Our target was a bacterial protein of the PqqD family, or possibly a single domain of it. Its site combined an exposed strand, a largely hydrophobic surface between that strand and the neighbouring helices, and a lysine-rich flank.

Here is the target sequence: MNKRYKGEEKMINMYGIVPRPCVLSETDSDGKIVLLKPKFKSAFTLKFLAPLSRHKDYKIHLDEVGSAIWKRIDGKMNTGKIAEEISREFGDNVDPVFERVGTFIQQLKYAKLIEY

And here is the 65-residue minibinder we began with: MKYLKVKNEDFEFVLKVLEKLGLSSEGVIRLFDDYVRVYLKDEDFYRLVDELKREGKKVEYYSKQ

Predicted complex (target, then binder):
């Protein structure tokens, strides 16, 4: 009889979450991802100021692991699968990988950088 | 250079304060798994901290050198 652990239940829930990006990104000279979050304040600002300059975006820098996670956020790969792939890529350095990837995905959602 | 450690739920508010102060292109923003670091030059860091205190909103932050 399989025992249900709290950690196992959270991992199962992650397989039901398929994130997709809400912002554009660019790659810096080190191969790390920089997210470009639009400044959204008012209709006036968006209408008259934003079209002229991309430097008006917030630039949000991801580290190596965060960049690898972001590259897999495509509206097709579920978060559980992402965690599996990150574990294979980085090994013990990212342990506990499901918790850390799940927390990072939630952070991206709170910041409105992804949706699901 | 100094940084603020900001909870994830407060990140958008801190972005709005940065924009209010004209600091939105000055800060280096790094996302970690359960918090955000906003790196600023000392002068700009203190301006951000002072404004966050003035706002009196329920933003919890941690400053470090």
């Amino acid at each position: 009889m399989n025992k249900r652990y709290k950690g196992e239940e959270k991992m199962i829930n992650m397989y039901g979450i398929v994130p997709r990006p809400c912002v554009l990104s660019e790659t810096d000279s080190d191969g790390k991802i920089v997210l470009l979050k639009p400044k959204f304040k008012s209709a006036f600002t968006l209408k008259f100021l934003a079209p002229l300059s991309r430097h008006k975006d917030y630039k949000i820098h991801l580290d190596e692991v965060g960049s690898a996670i972001w590259k897999r956020i495509d509206g097709k790969m579920n978060t559980g699968k992402i965690a599996e792939e990150i574990s294979r890529e980085f090994g013990d350095n990212v342990d506990p990988v499901f918790e850390r990837v799940g927390t990072f995905i939630q952070q991206l959602k709170y910041a409105k950088l992804i949706e699901y | 250079m100094k940084y603020l450690k900001v909870k994830n739920e407060d990140f958008e508010f801190v972005l709005k304060v940065l924009e209010k102060l004209g600091l939105s292109s000055e800060g280096v923003i790094r996302l970690f798994d359960d918090y955000v670091r906003v790196y600023l030059k000392d002068e700009d860091f203190y301006r951000l901290v002072d404004e966050l205190k003035r706002e009196g909103k329920k933003v919890e932050y941690y400053s470090k050198q």

Every structure and binding effect described here, however plausible, was computed rather than measured.

At the start, the binder's Ile29 and Leu31 paired their backbones with the target's His61, and Leu31 lay against the target's Ile60, Leu62, Phe104 and Gln107. The binder's first helix ran alongside, reaching the target's Lys37, Tyr58 and Gln107. At each step, a script made replacements in the best design so far, which I'll call the parent.

We began in the binder's second strand. When it came to Arg30→Phe, predicted binding got better. Arginine had rested only on the target's His61. The pose now shifted, and phenylalanine paired its backbone with His61 while settling among the target's Ile60, Leu62, Phe104, Gln107, Leu108, Ala111 and Leu113. A nonpolar ring presumably suited this greasy pocket, and the replacement was kept.

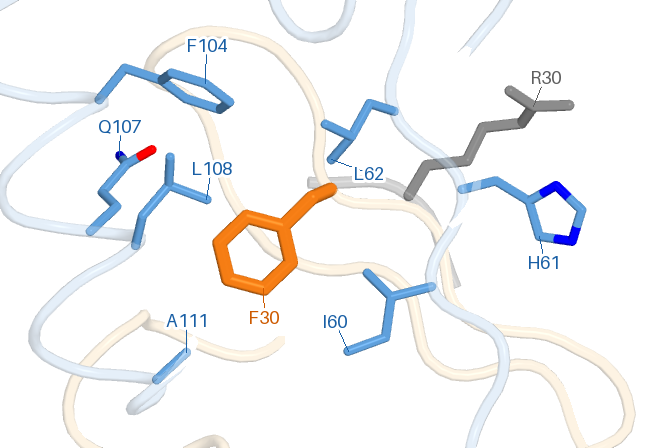
Arg30→Phe, with the old side chain gray, the new one orange, and target residues including Ile60, Leu62 and Phe104 blue. Here and below, any dashes link polar atoms that lie close in one sampled model; the text follows the consensus of the predictions, so the two can differ.

Next came Glu19→Pro, and its status was a computed affinity far below the parent's. Glutamate had touched the target's Lys39 and hydrogen-bonded to Tyr58 and the Phe40 backbone. With proline, no reliable complex emerged. Proline cannot make those side-chain bonds, and it may also have distorted the binder's helix.

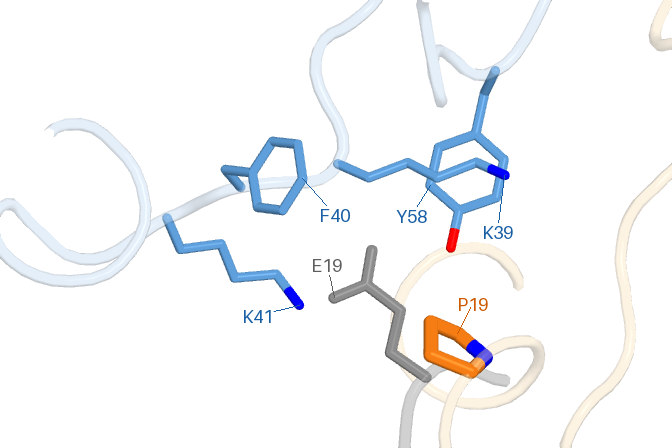
Glu19→Pro beside the target's Lys39, Phe40, Lys41 and Tyr58.

If Phe32→Tyr were made, the prediction said, binding would be compromised. In the parent, this loop phenylalanine nestled among the target's Val65, Ile69, Val94, Arg100, Val101 and Phe104. Tyrosine, in a shifted pose, made only a backbone hydrogen bond to the target's Gln107. Its hydroxyl was probably hard to accommodate in such nonpolar surroundings.

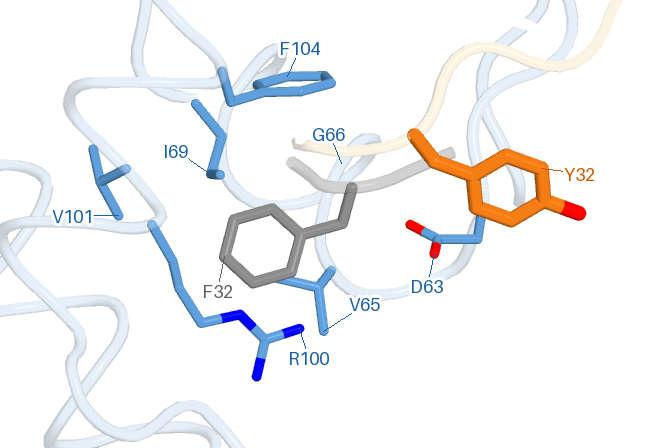
Phe32→Tyr with target residues including Val65, Ile69, Val101 and Phe104.

Seemingly, the Phe30→Lys/Leu31→Pro variant had a far lower modelled affinity than the parent. Phe30 had filled its pocket and Leu31 had leaned on the target's Asp63, but the variant could not be placed with confidence. Putting a charge into a hydrophobic pocket was a plausible cause, although this step did not separate the two replacements.

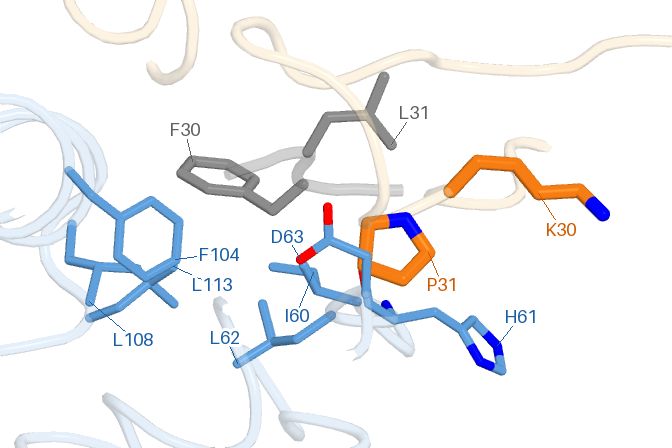
Phe30→Lys/Leu31→Pro laid onto the parent's pose, near the target's Ile60, Leu62, Asp63 and Phe104.

As a result of Asn8→Asp, predicted affinity decreased sharply. This helix asparagine had sat against the target's Gln107, and with aspartate there was no dependable binding mode. Since the two side chains are nearly the same size, I would suspect the added charge or the loss of the amide's hydrogen-bond donor.

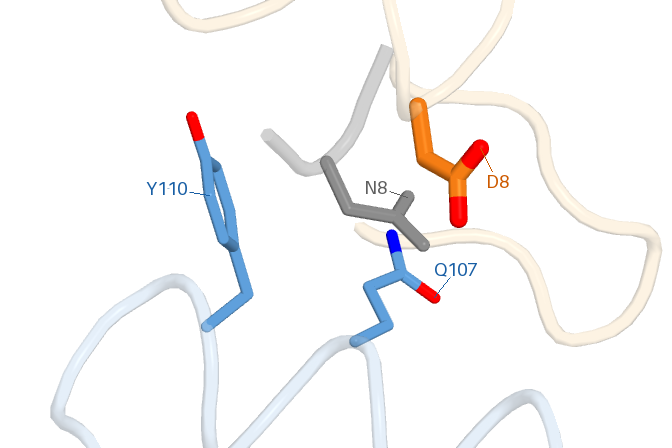
Asn8→Asp beside the target's Gln107 and Tyr110.

Once Phe11→Val was introduced, the modelled interaction weakened. From the binder's helix, phenylalanine had reached the target's Ile60, whereas valine met only Ala111. Farther along that helix, Lys16 and Glu19 stopped resting on the target's Phe40. Valine was probably too short to span the gap to the target's strand.

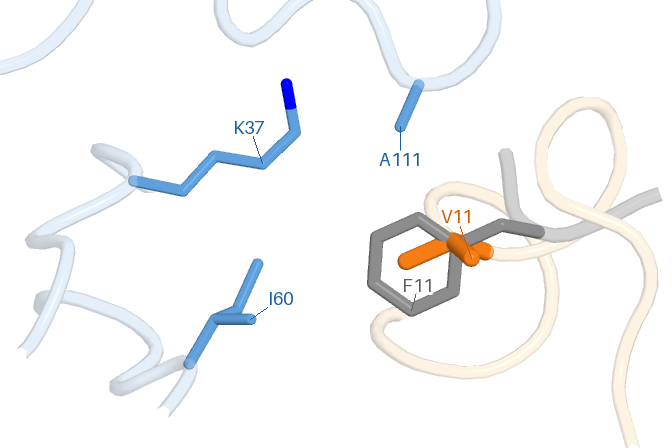
Phe11→Val with the target's Lys37, Ile60 and Ala111.

Now, when it came to Glu12→Lys, predicted binding got much worse. This helix glutamate had formed a salt bridge with the target's Lys37 and touched Phe40, Ala111 and Lys112. Lysine went instead to the target's Tyr110 and hydrogen-bonded to its backbone. That apparently made up little for reversing a charge beside the target's lysines.

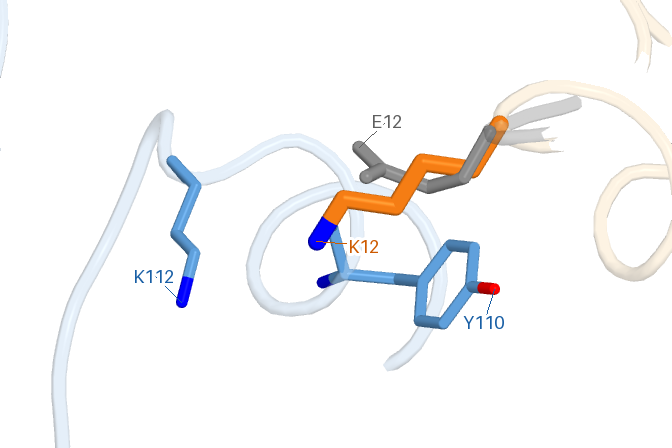
Glu12→Lys near the target's Tyr110 and Lys112, with the old binder laid onto the new pose.

For Phe32→Met, the verdict was a greatly diminished computed affinity. The loop's ring had lodged against the target's helices while its backbone bonded to the target's Asp63, and methionine gave no convincing arrangement in its place. Hydrophobicity alone seemed insufficient here, perhaps because a flexible chain could not reproduce the fit of a flat, rigid ring.

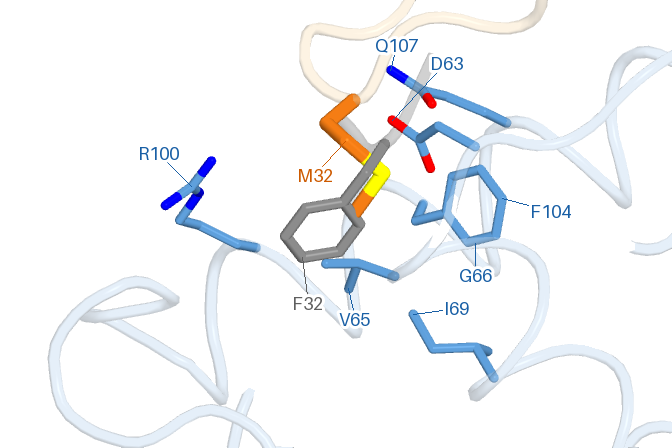
Phe32→Met laid onto the parent's pose, among the target's Asp63, Val65, Ile69 and Phe104.

If Ser24→Glu were made, binding was expected to improve. This loop serine had only grazed the target's Lys39, and glutamate merely brushed Lys56, so direct contacts explained little. A negative charge may have suited the nearby lysines. Elsewhere, the binder's Leu15 gained contacts with the target's Tyr58 and Ile60, and its Ser25 met Tyr58. Glu24 joined Phe30 in the parent.

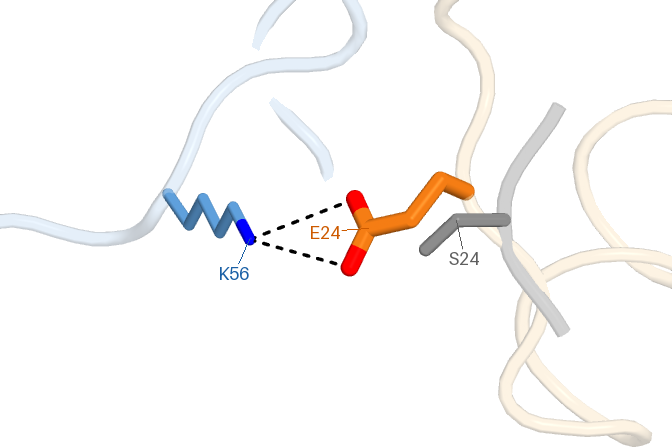
Ser24→Glu near the target's Lys56, with the old binder laid onto the new pose.

The Glu12→Tyr variant's predicted affinity appeared lower than the new parent's. Tyrosine lay against the target's Lys37, Phe40 and Lys112, but it lacked the salt bridges that glutamate had made to both lysines. Together with the earlier charge reversal, this suggested that the negative charge mattered more here than added surface.

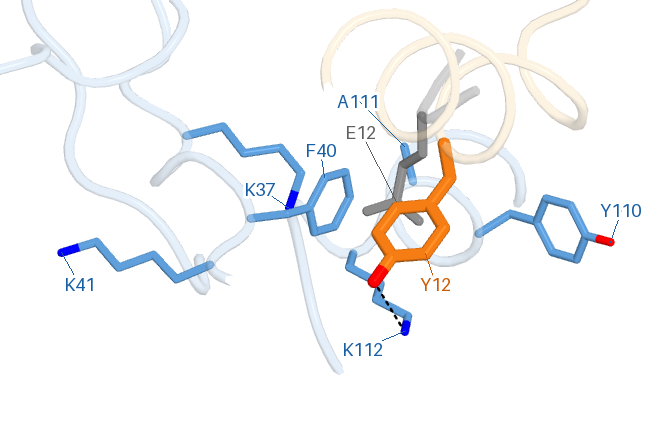
Glu12→Tyr with target residues including Lys37, Phe40 and Lys112.

As a result of Glu26→Asn, computed affinity fell steeply. In the binder's second strand, Glu26 had used its backbone to bond to the target's His61. Asparagine held no lasting contact, and neighbouring Ser25 let go of the target's Tyr58 and Lys59. Because the bond at position 26 came from the backbone, the replacement may have acted by altering the strand's local shape.

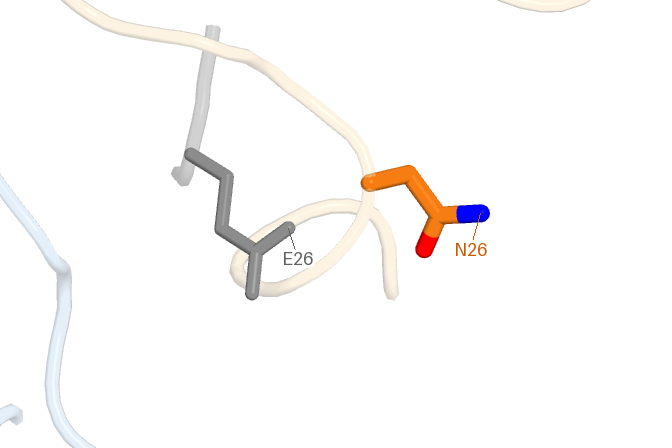
Glu26→Asn, with the old binder laid onto the new pose and no target residue near enough to draw.

Once Val28→Gln was introduced, the predicted interaction weakened. Valine had covered the target's Ile60 and paired its backbone with His61. The binder moved, leaving glutamine only skimming His61. Valine is nonpolar and branched near the backbone, which favors strands, so glutamine probably gave up both packing and strand support.

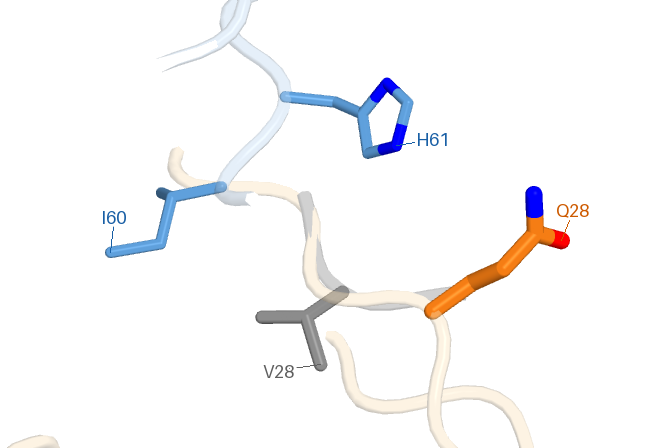
Val28→Gln beside the target's Ile60 and His61.

When it came to Phe30→Tyr, modelled binding got far worse. Tyrosine left the pocket and rested on the target's His61, much as arginine had. The pose shifted, and the binder's Ile29 and Leu31 returned to the target's Ile60. The likely lesson was that burying a hydroxyl in this pocket cost too much, even with the ring preserved.

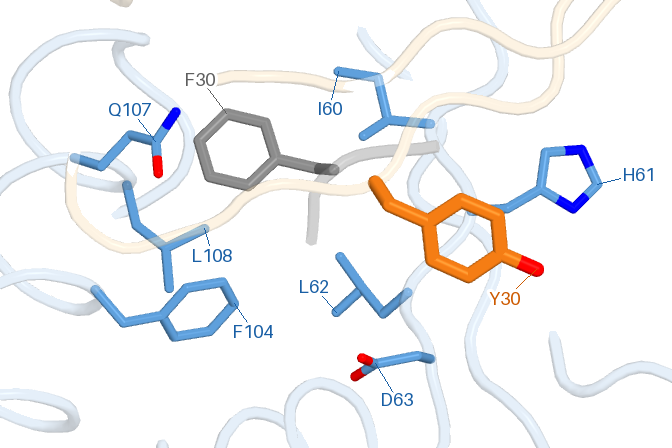
Phe30→Tyr with target residues including Ile60, His61, Leu62 and Phe104.

The status of Val28→Ile was an improved predicted affinity. Isoleucine preserved the contact with the target's Ile60 and the backbone pairing with His61, and it also reached Tyr58. The binder's Phe30 regained its contact with Ile60 as well. An extra carbon seemed to extend the packing while retaining the strand-friendly branch. Ile28 was carried forward with Glu24 and Phe30.

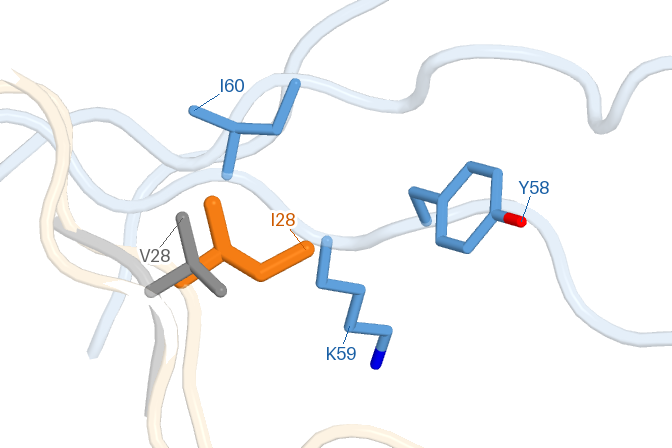
Val28→Ile beside the target's Tyr58, Lys59 and Ile60.

If Glu9→Thr/Ile28→Pro were made, binding was predicted to be badly compromised. On the helix, threonine touched the target's Tyr110 just as glutamate had. In the strand, proline retained a backbone bond to the target's His61 but lost the packing against Tyr58 and Ile60. That loss was a reasonable suspect, though neither replacement was tested alone.

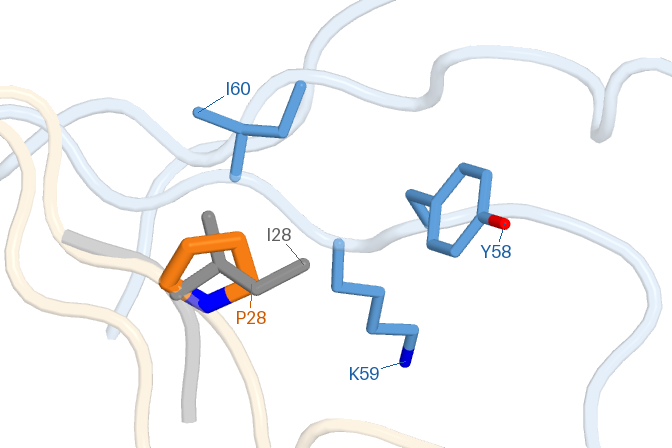
Ile28→Pro beside the target's Tyr58, Lys59 and Ile60.

Seemingly, the Phe11→Ile variant's computed affinity was far lower than the parent's. Like valine before it, isoleucine touched the target's Ala111 instead of Ile60, and the binder's Glu12, Phe30 and Phe32 each lost some packing. Both branched replacements lack the ring's reach and are less comfortable in a helix, and either property could have contributed.

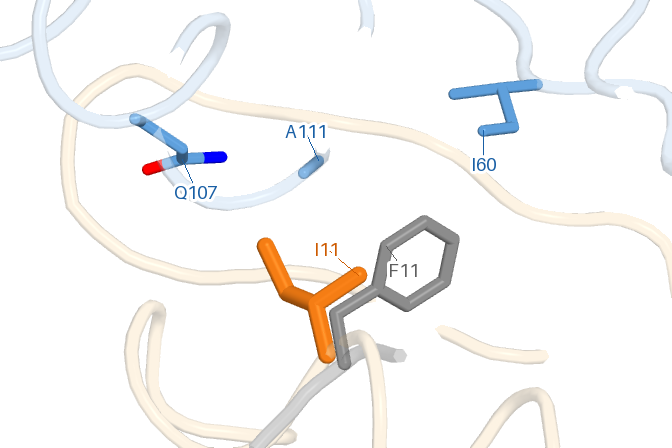
Phe11→Ile with the target's Ile60, Gln107 and Ala111.

As a result of Leu15→Asn, expected affinity decreased greatly. From the binder's helix, leucine had lain against the target's Lys37, Phe40 and Tyr58. Asparagine found no stable partner, and the binder's Phe11 and Glu12 lost contacts too. A smaller, polar side chain probably could not hold the helix against that aromatic patch.

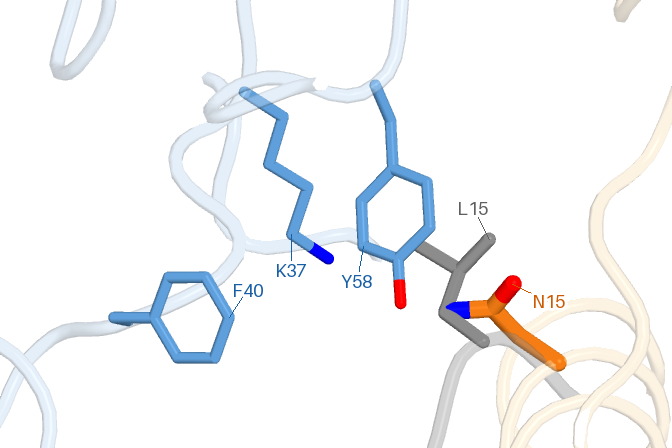
Leu15→Asn with the target's Lys37, Phe40 and Tyr58.

Once Glu12→Gln/Leu31→Ile was introduced, the modelled interaction weakened. Glutamine lost the salt bridges to the target's Lys37 and Lys112, while isoleucine made only glancing contacts where leucine had rested on the target's Asp63. This fitted a preference for an acid at binder position 12, but the loop replacement might have shared the blame.

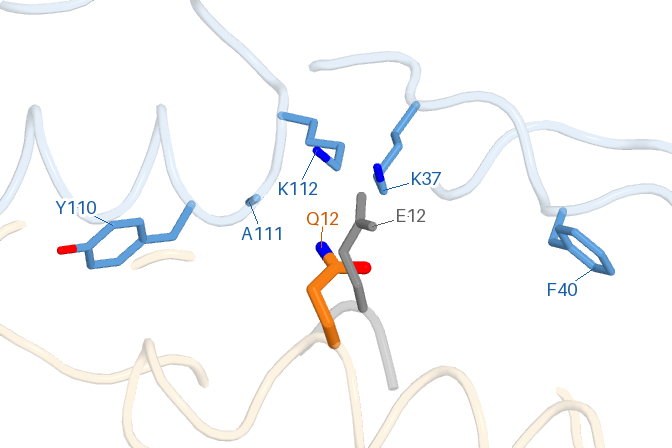
Glu12→Gln with target residues including Lys37, Phe40 and Lys112.

Now, when it came to Ser25→Pro/Leu31→Pro, predicted binding got better. Ser25 had lacked a steady partner in this parent, whereas Pro25 lay against the target's Tyr58. Pro31 only brushed the target's Asp63 and Phe104. The new packing or stiffer loops may have helped, though neither proline could be credited alone. Both were kept, and the tolerance of Pro31 here pointed toward Lys30 as the trouble in the earlier pair.

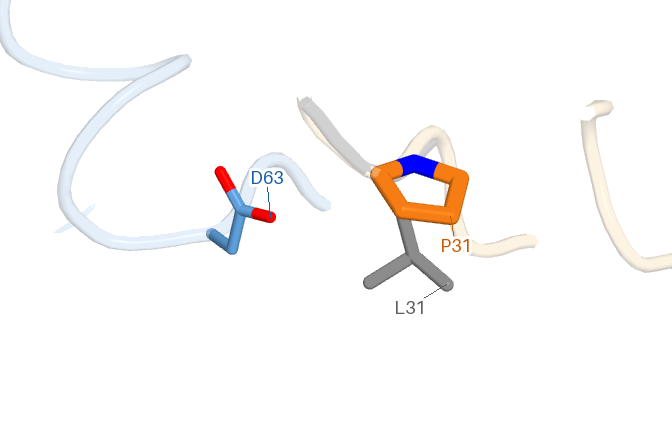
Leu31→Pro beside the target's Asp63.

That left us with the best design, carrying Ser24→Glu/Ser25→Pro/Val28→Ile/Arg30→Phe/Leu31→Pro. It was predicted to bind far better than the starting design, through a confidently modelled interface.

Here is its sequence: MKYLKVKNEDFEFVLKVLEKLGLEPEGIIFPFDDYVRVYLKDEDFYRLVDELKREGKKVEYYSKQ

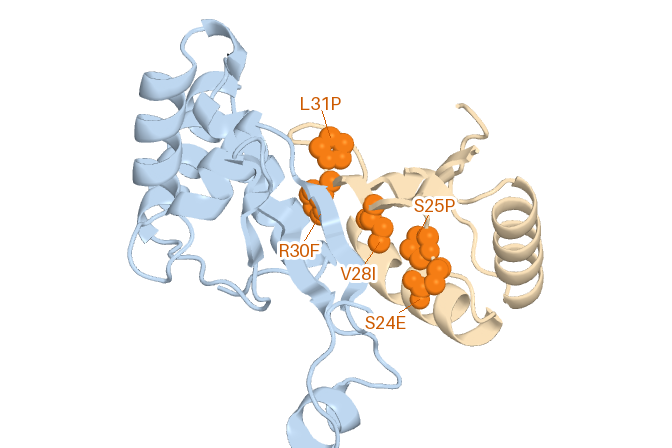
The final complex, with the target pale blue, the binder pale orange, and side chains that differ from the start as orange spheres.

So what did this target want from a binder? The predictions favored a strand paired with the target's His61, with phenylalanine at binder position 30 filling the pocket around the target's Leu62, Phe104 and Leu108. A second phenylalanine, at position 32, covered the target's Val65, Ile69 and Val101. At binder position 28 they favored a branched hydrophobe, with isoleucine ahead of valine.

Along the binder's helix, they favored a neutral amide at 8 for the target's Gln107, an aromatic ring at 11 for Ile60, and leucine at 15 for Phe40 and Tyr58. Glutamates at binder positions 12, 19 and 24 suited the lysine-rich flank, with Glu24 finally forming a salt bridge to the target's Lys39. The binder's Glu26 was also worth retaining.

They disfavored polar groups at the hydrophobic positions, even a tyrosine's hydroxyl, as well as trading the key rings for aliphatic chains or removing the negative charge at 12. And proline depended on its setting: the predictions favored it as a pair in the binder's loops, while variants carrying it in the helix or the pairing strand fared far worse.